# Nanobody substitutions against a leucine rich repeat protein

Target, a leucine rich repeat protein: MIPTDLYRYSPEQRQALADDPTTSPALLRQLAGDSLTWIKVSVASNPSTPEDVLCDLAHTGDTLLRLMIAENPSTPSDLLDELSLTDDPDILFALLTHPHTSDSLARSLGKRLHHIEQARG

Starting nanobody binder, numbered sequentially along the chain: QVQLVESGGGLVQAGGSLRLSCAASGRTDSIKAVGWFRQAPGKEREFVAAIIGIVDLPYYADSVKGRFTISRDNAKNTVYLQMNSLKPEDTAVYYCAALTQPGRGRLASRYDYWGQGTQVTVSS

Computed backbone of the complex, before any changes:
Amino acid sequence: MIPTDLYRYSPEQRQALADDPTTSPALLRQLAGDSLTWIKVSVASNPSTPEDVLCDLAHTGDTLLRLMIAENPSTPSDLLDELSLTDDPDILFALLTHPHTSDSLARSLGKRLHHIEQARG
Amino acid sequence: QVQLVESGGGLVQAGGSLRLSCAASGRTDSIKAVGWFRQAPGKEREFVAAIIGIVDLPYYADSVKGRFTISRDNAKNTVYLQMNSLKPEDTAVYYCAALTQPGRGRLASRYDYWGQGTQVTVSS
Repeated sequence: MIPTDLYRYSPEQRQALADDPTTSPALLRQLAGDSLTWIKVSVASNPSTPEDVLCDLAHTGDTLLRLMIAENPSTPSDLLDELSLTDDPDILFALLTHPHTSDSLARSLGKRLHHIEQARG
Repeated sequence: QVQLVESGGGLVQAGGSLRLSCAASGRTDSIKAVGWFRQAPGKEREFVAAIIGIVDLPYYADSVKGRFTISRDNAKNTVYLQMNSLKPEDTAVYYCAALTQPGRGRLASRYDYWGQGTQVTVSS
């Protein structure tokens, strides 16, 4: 598959491609480099986004991108382990409901989330 | 393919208690969390409480913390919401919902299946 010239697409069209779960992995890889943050958010949320692209987006350190990746059912367990290094209750809840979260990680996260929520009371 | 049926709503005086039930049937093994939401007339649906299935962990909105208790009976596939020290501002239709994909427990749009709702009315 050859790269698509994304300059020919409007921001609205690129957003629609990034949201579409049938968009090819190759095109999602290109969209992950988009200058518009909301397109990157859509790529992070897309179940078809390649694993290495999810890792790259997570490593930018952007909190919203990390949350979207934690909510992505395709995110691999190794990346979930990395995302778990946070006190953000939204991320922790997403991890606790994620199909790739291991039993040992879930037990650890449950204790941490419970403690965090008690402190907020 | 999850069905949820709420029960236990009604009319109660301020300071009173009610216990809501949410019975789940169908593909209940797909449920990752069960949440309670409520909607007063003219307001958006708001999060009340959730219980995360894998660790049996309760999670509460600030407005109900200390007054409401969420619990689960695994044998009956039923989640309960014990509501104590009820106030008139707790008056709403209460919905239970099931989350079957990863998500934020307090965000209603993440829940895939919803019950029909049960009315709770707290008189002053």

All structures and outcomes here were computed, and none was tested by experiment.

## Ala50 to Trp and Pro102 to Thr

The modeled complex suggested that Ala50 to Trp with Pro102 to Thr greatly loosened binding relative to the starting design. In CDR2, Ala50 had touched target Phe93, while Pro102 in CDR3 had nestled against target Glu71, Pro73, His98 and Pro99. The variant could not be placed reliably. Crowding by tryptophan or loss of proline's rigidity might have been responsible.

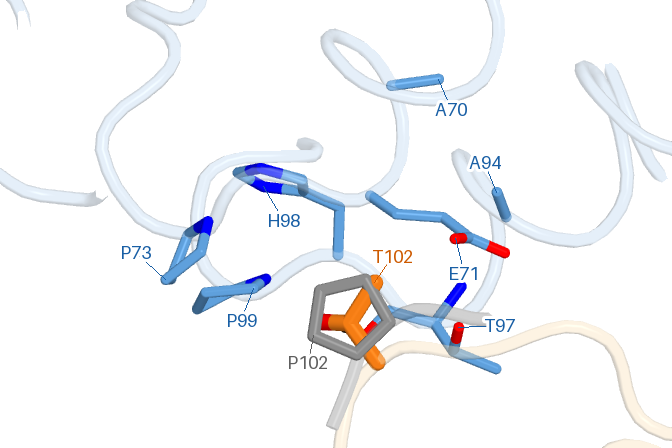
Pro102 to Thr near target Glu71, Pro73, His98 and Pro99, with the old side chain gray, the new one orange and target residues blue. In every panel, a dashed line is a polar contact in that particular model; only those that persist from model to model count as bonds in the text.

## Pro102 to Leu

The predicted consequence of Pro102 to Leu was much weaker binding. Again no dependable pose emerged, this time from a single substitution. Proline's ring restrains the backbone, so it may have shaped CDR3 as well as fitting against the target.

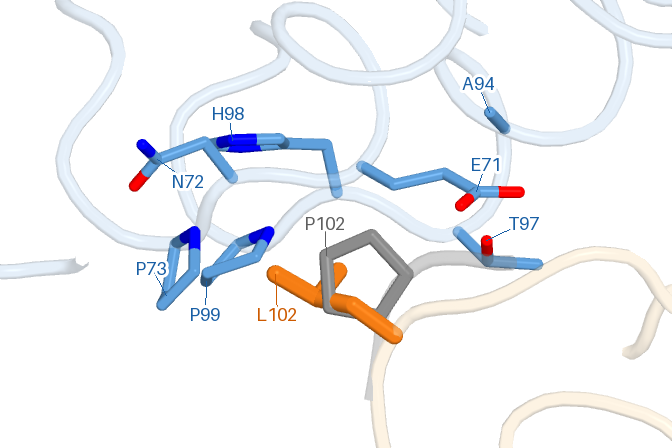
Pro102 to Leu beside target Glu71, Pro73, His98 and Pro99.

## Arg110 to Lys

With Arg110 to Lys, predicted affinity rose. This CDR3 arginine had only grazed target Glu71, whereas lysine formed a salt bridge with it, perhaps because it placed the same charge more suitably. Elsewhere, binder Ala50 lost contact with target Phe93, and binder Arg106 came near the like charge of target Arg120. This variant became the working design.

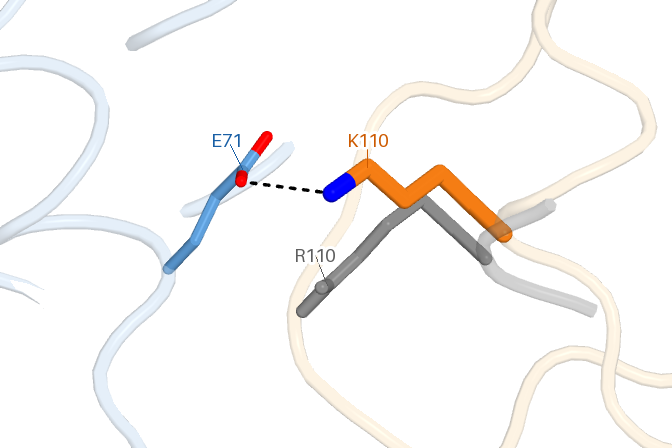
Arg110 to Lys with target Glu71.

## Ala33 to Val

According to the model, Ala33 to Val likely diminished binding sharply. Both residues touched target Phe93 from CDR1, but binder Ile54 and Tyr59 lost contact with target Leu96 and Leu113, respectively, and binder Lys65 lost its hydrogen bond to the backbone of target Glu117. The branched side chain may have nudged the binder out of place.

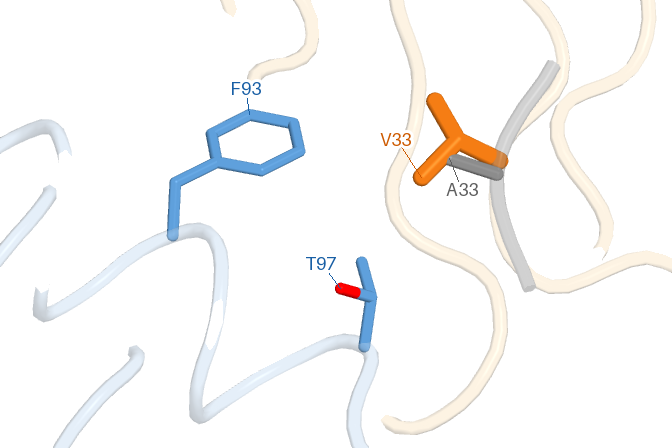
Ala33 to Val near target Phe93 and Thr97.

## Ile52 to Phe

Evaluating Ile52 to Phe suggested far poorer binding. In CDR2, isoleucine had rested on a hydrophobic helical patch formed by target Phe93 and Leu96. The variant had no trustworthy pose, possibly because the rigid ring did not fit that space.

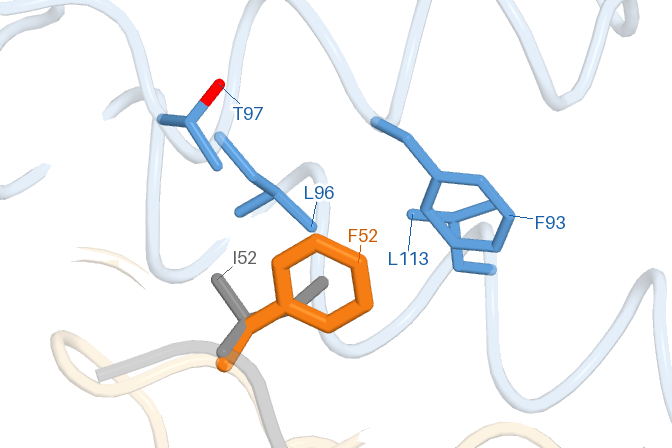
Ile52 to Phe beside target Phe93 and Leu96.

## Val34 to Met and Ile54 to Arg

The binder was changed by Val34 to Met and Ile54 to Arg, and binding was predicted to improve. Neither residue at CDR1 position 34 touched the target consistently. In CDR2, Ile54 had contacted target Leu96 and Ala106. Arginine kept the Ala106 contact, formed a salt bridge with target Asp103 and hydrogen bonded to the backbone of target loop residues His98, Thr101 and Ser102.

These polar contacts offered a plausible explanation, although neither substitution was tried alone. Both entered the working design.

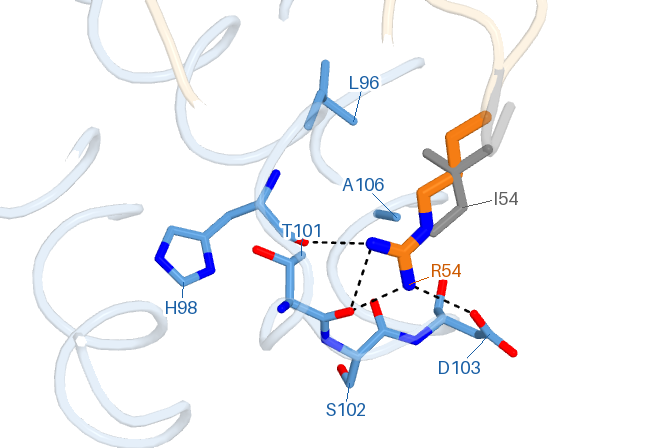
Ile54 to Arg among target His98, Thr101, Ser102, Asp103 and Ala106.

## Lys110 to Leu

The modeled complex indicated that Lys110 to Leu loosened binding compared with the working design. Uncharged leucine only brushed target Glu71, and the salt bridge disappeared. Together with the earlier arginine result, this pointed to the value of a well-placed positive charge. Lysine stayed.

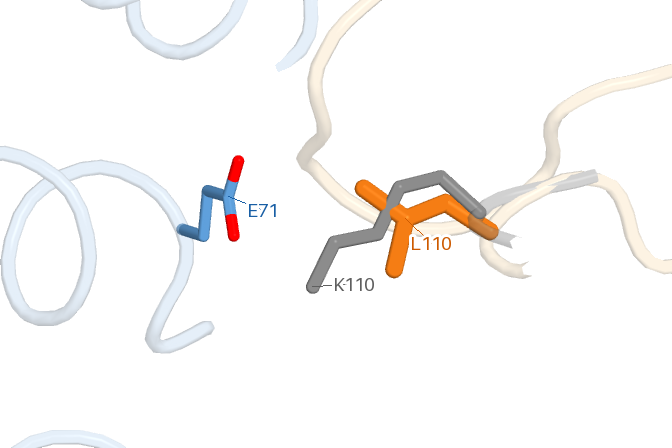
Lys110 to Leu with target Glu71.

## Leu99 to Tyr

The computed consequence of Leu99 to Tyr was greatly weakened binding. Leucine in CDR3 had leaned on target Thr97, but tyrosine found no lasting contact. Binder Ala33 and Ala50 also lost target Phe93, and the salt bridge from binder Asp62 to target Arg120 broke. The ring may have fitted this spot poorly.

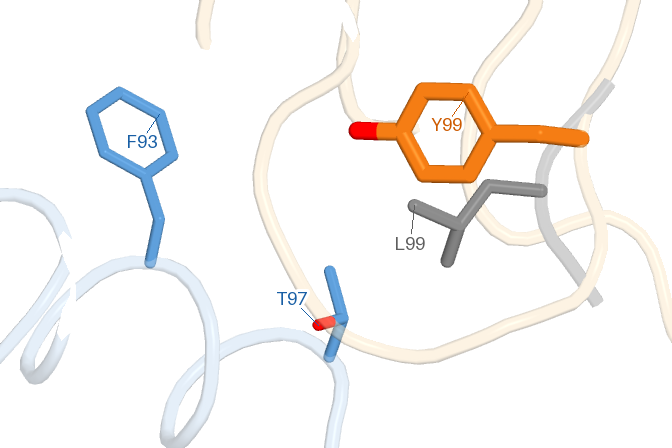
Leu99 to Tyr near target Phe93 and Thr97.

## Gly103 to Leu

With Gly103 to Leu, expected affinity fell steeply. The backbone of this CDR3 glycine had hydrogen bonded to target Thr97, and the variant gave no credible pose. Such a close approach probably depended on glycine's small size or its backbone freedom.

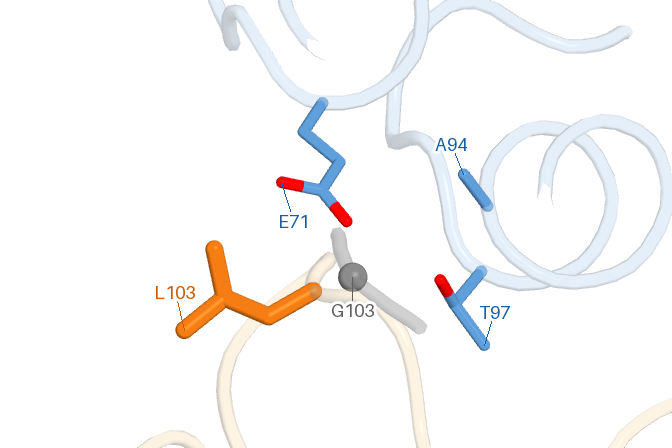
Gly103 to Leu near target Ala94 and Thr97.

## Pro102 to Ile

From what the model showed, Pro102 to Ile likely reduced binding by a wide margin. Isoleucine kept proline's partners and added target Ala94, yet binder Ala33 and Ala50 lost target Phe93, and binder Asp62 lost its salt bridge. Local contact evidently was not enough, consistent with proline holding the loop in shape.

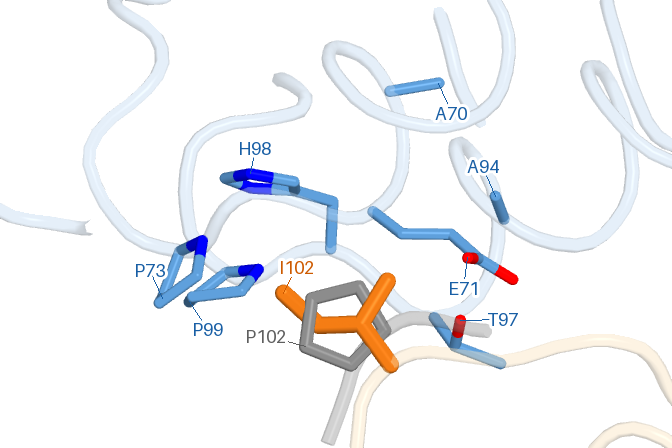
Pro102 to Ile among target Glu71, Pro73, Ala94, His98 and Pro99.

## Tyr59 to His and Gly105 to Lys

Modeling Tyr59 to His with Gly105 to Lys suggested much poorer binding. In CDR2, histidine traded tyrosine's contacts with target Pro89, Phe93 and Glu117 for one with target Leu113. In CDR3, where glycine had skimmed target Phe93, lysine lay against it and formed a salt bridge with target Glu117.

However, binder Ala33 and Ala50 lost Phe93, and binder Asp62 parted from target Arg120. The new salt bridge apparently did not compensate, and the blame could not be assigned to either substitution.

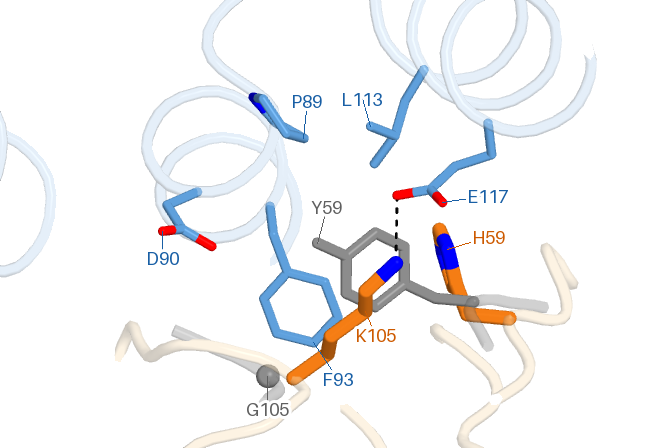
Tyr59 to His and Gly105 to Lys near target Pro89, Phe93, Leu113 and Glu117.

## Tyr59 to Leu

Tyr59 was changed to Leu, and the predicted result was enhanced binding. Leucine gave up target Pro89 but kept target Phe93 and Glu117. Binder Leu99, Pro102 and Arg106 gained contacts with target Phe93, Thr97 and Arg120, respectively, while binder Ala50 lost Phe93 and binder Arg104 lost a hydrogen bond to target Glu71. A smaller, nonpolar side chain may have let CDR3 settle differently. The working design took on Leu59.

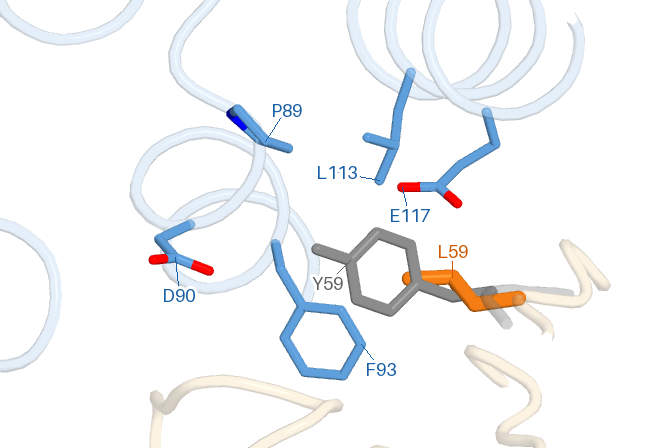
Tyr59 to Leu beside target Pro89, Phe93 and Glu117.

## Leu99 to Arg and Lys110 to Arg

The model suggested that Leu99 to Arg with Lys110 to Arg loosened binding severely. Leu99 had touched target Phe93 and Thr97, and Lys110 had paired with target Glu71, but the variant could not be positioned with confidence. Since the starting design had tolerated Arg110, placing a charge against Phe93 was the likelier cause, though it was not tested separately.

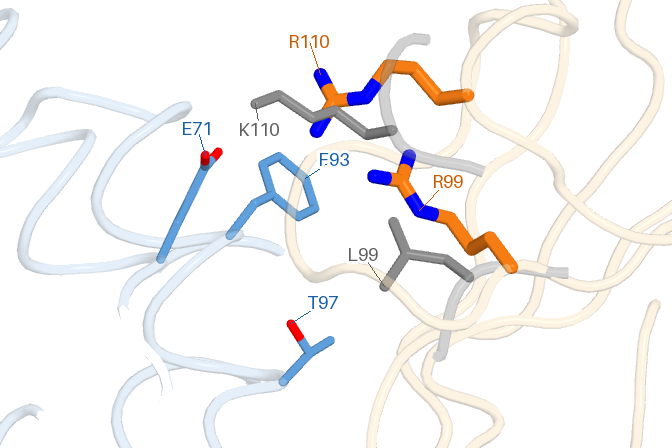
Leu99 to Arg and Lys110 to Arg with target Glu71, Phe93 and Thr97.

## Leu57 to Phe and Tyr111 to Met

The expected consequence of Leu57 to Phe with Tyr111 to Met was much weaker binding. The pose shifted, and CDR2 position 57 moved from target Leu113 and His114 to target Gly110 and Lys111. In CDR3, methionine lost tyrosine's faint contact with target Phe93. Binder Ala33, Arg54 and Val55 lost their hold on target Phe93, Ala106 and Leu96, respectively. Either substitution could have caused the shift.

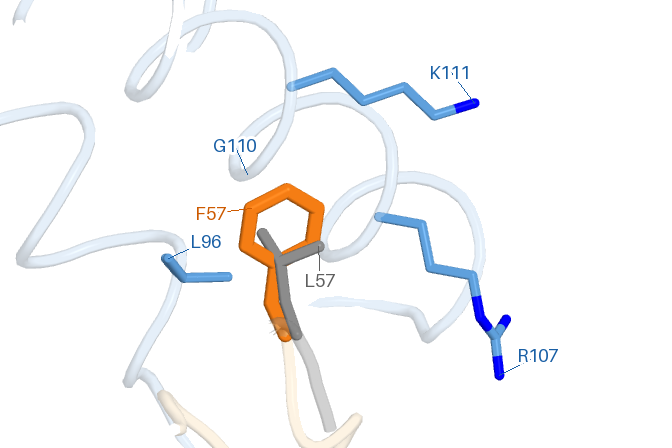
Leu57 to Phe near target Gly110 and Lys111, with the old binder laid onto the new pose.

## Ile52 to Met and Leu99 to Met

With Ile52 to Met and Leu99 to Met, computed affinity dropped sharply. Both methionines kept their predecessors' partners: target Phe93 and Leu96 at position 52, and target Phe93 and Thr97 at position 99. Binder Pro102 lost target Thr97, while binder Arg104 gained side-chain packing on target Glu71. These small changes did not explain so large a drop.

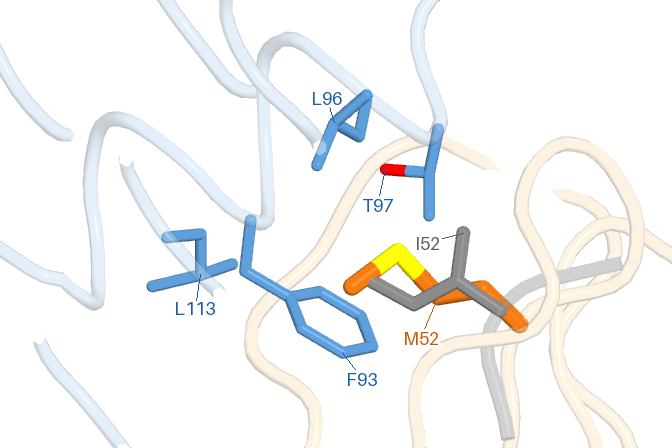
Ile52 to Met beside target Phe93 and Leu96.

## Ile52 to Val

In the model, Ile52 to Val likely diminished binding. One carbon smaller, valine still touched target Phe93 but no longer reached target Leu96. Binder Arg54 lost its hydrogen bond to target His98, binder Asp62 its salt bridge, and binder Leu99 its contact with Phe93. Isoleucine seemed to suit this patch in both size and shape.

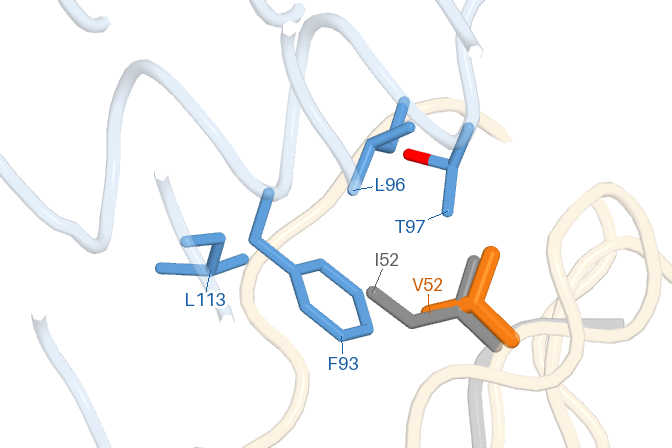
Ile52 to Val beside target Phe93 and Leu96.

## Ala33 to Val in the Leu59 design

Evaluating Ala33 to Val in this background suggested poorer binding, though by less than before. Valine still met target Phe93, and binder Leu59 gained target Leu113. However, binder Leu99 lost Phe93, and binder Pro102 lost target Thr97 and Pro99. Extra bulk again appeared to disturb other contacts, so alanine stayed.

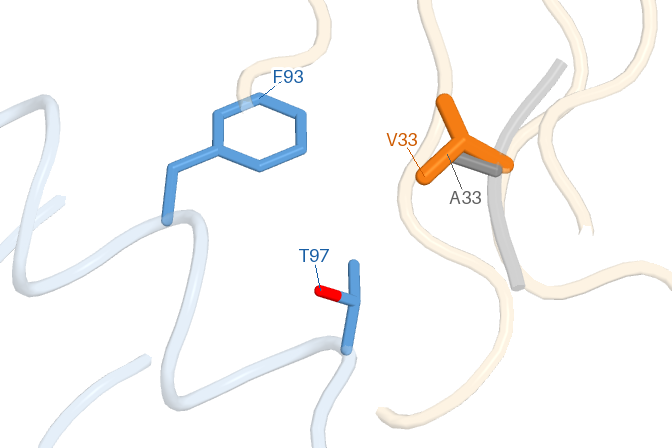
Ala33 to Val near target Phe93 and Thr97.

## Final design

The best design carried Val34 to Met, Ile54 to Arg, Tyr59 to Leu and Arg110 to Lys. It was predicted to bind far better than the starting design, with a confidently modeled interface.

Final sequence: QVQLVESGGGLVQAGGSLRLSCAASGRTDSIKAMGWFRQAPGKEREFVAAIIGRVDLPLYADSVKGRFTISRDNAKNTVYLQMNSLKPEDTAVYYCAALTQPGRGRLASKYDYWGQGTQVTVSS

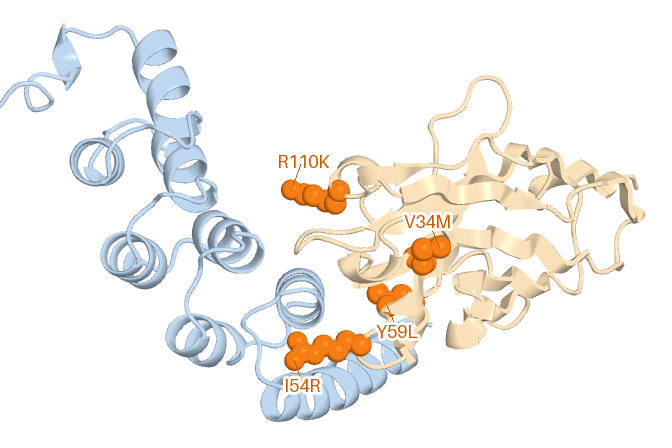
The final complex, with the target pale blue, the binder pale orange and side chains that differ from the start as orange spheres.

## What this target wants from a binder

The predictions favored closely fitted aliphatic side chains over target Phe93, Leu96 and Thr97: alanine at binder position 33, isoleucine at 52, and leucine at 59 and 99. Binder Val55 and Leu57 extended that surface toward target Leu113 and His114. In CDR3, the predictions favored Pro102 against target Pro73, His98 and Pro99, and Gly103 with its backbone bonded to target Ala94 and Thr97.

Around this core, the best model paired opposite charges. Binder Arg54 met target Asp103, binder Arg104 and Lys110 met target Glu71, binder Arg106 met target Glu117, and binder Asp62 met target Arg120.

The predictions argued against replacing binder Pro102 or Gly103, enlarging Ala33, shortening Ile52, putting aromatic rings at 52 or 99, and removing the charge at 110. A new local contact was a poor guide when contacts elsewhere were lost.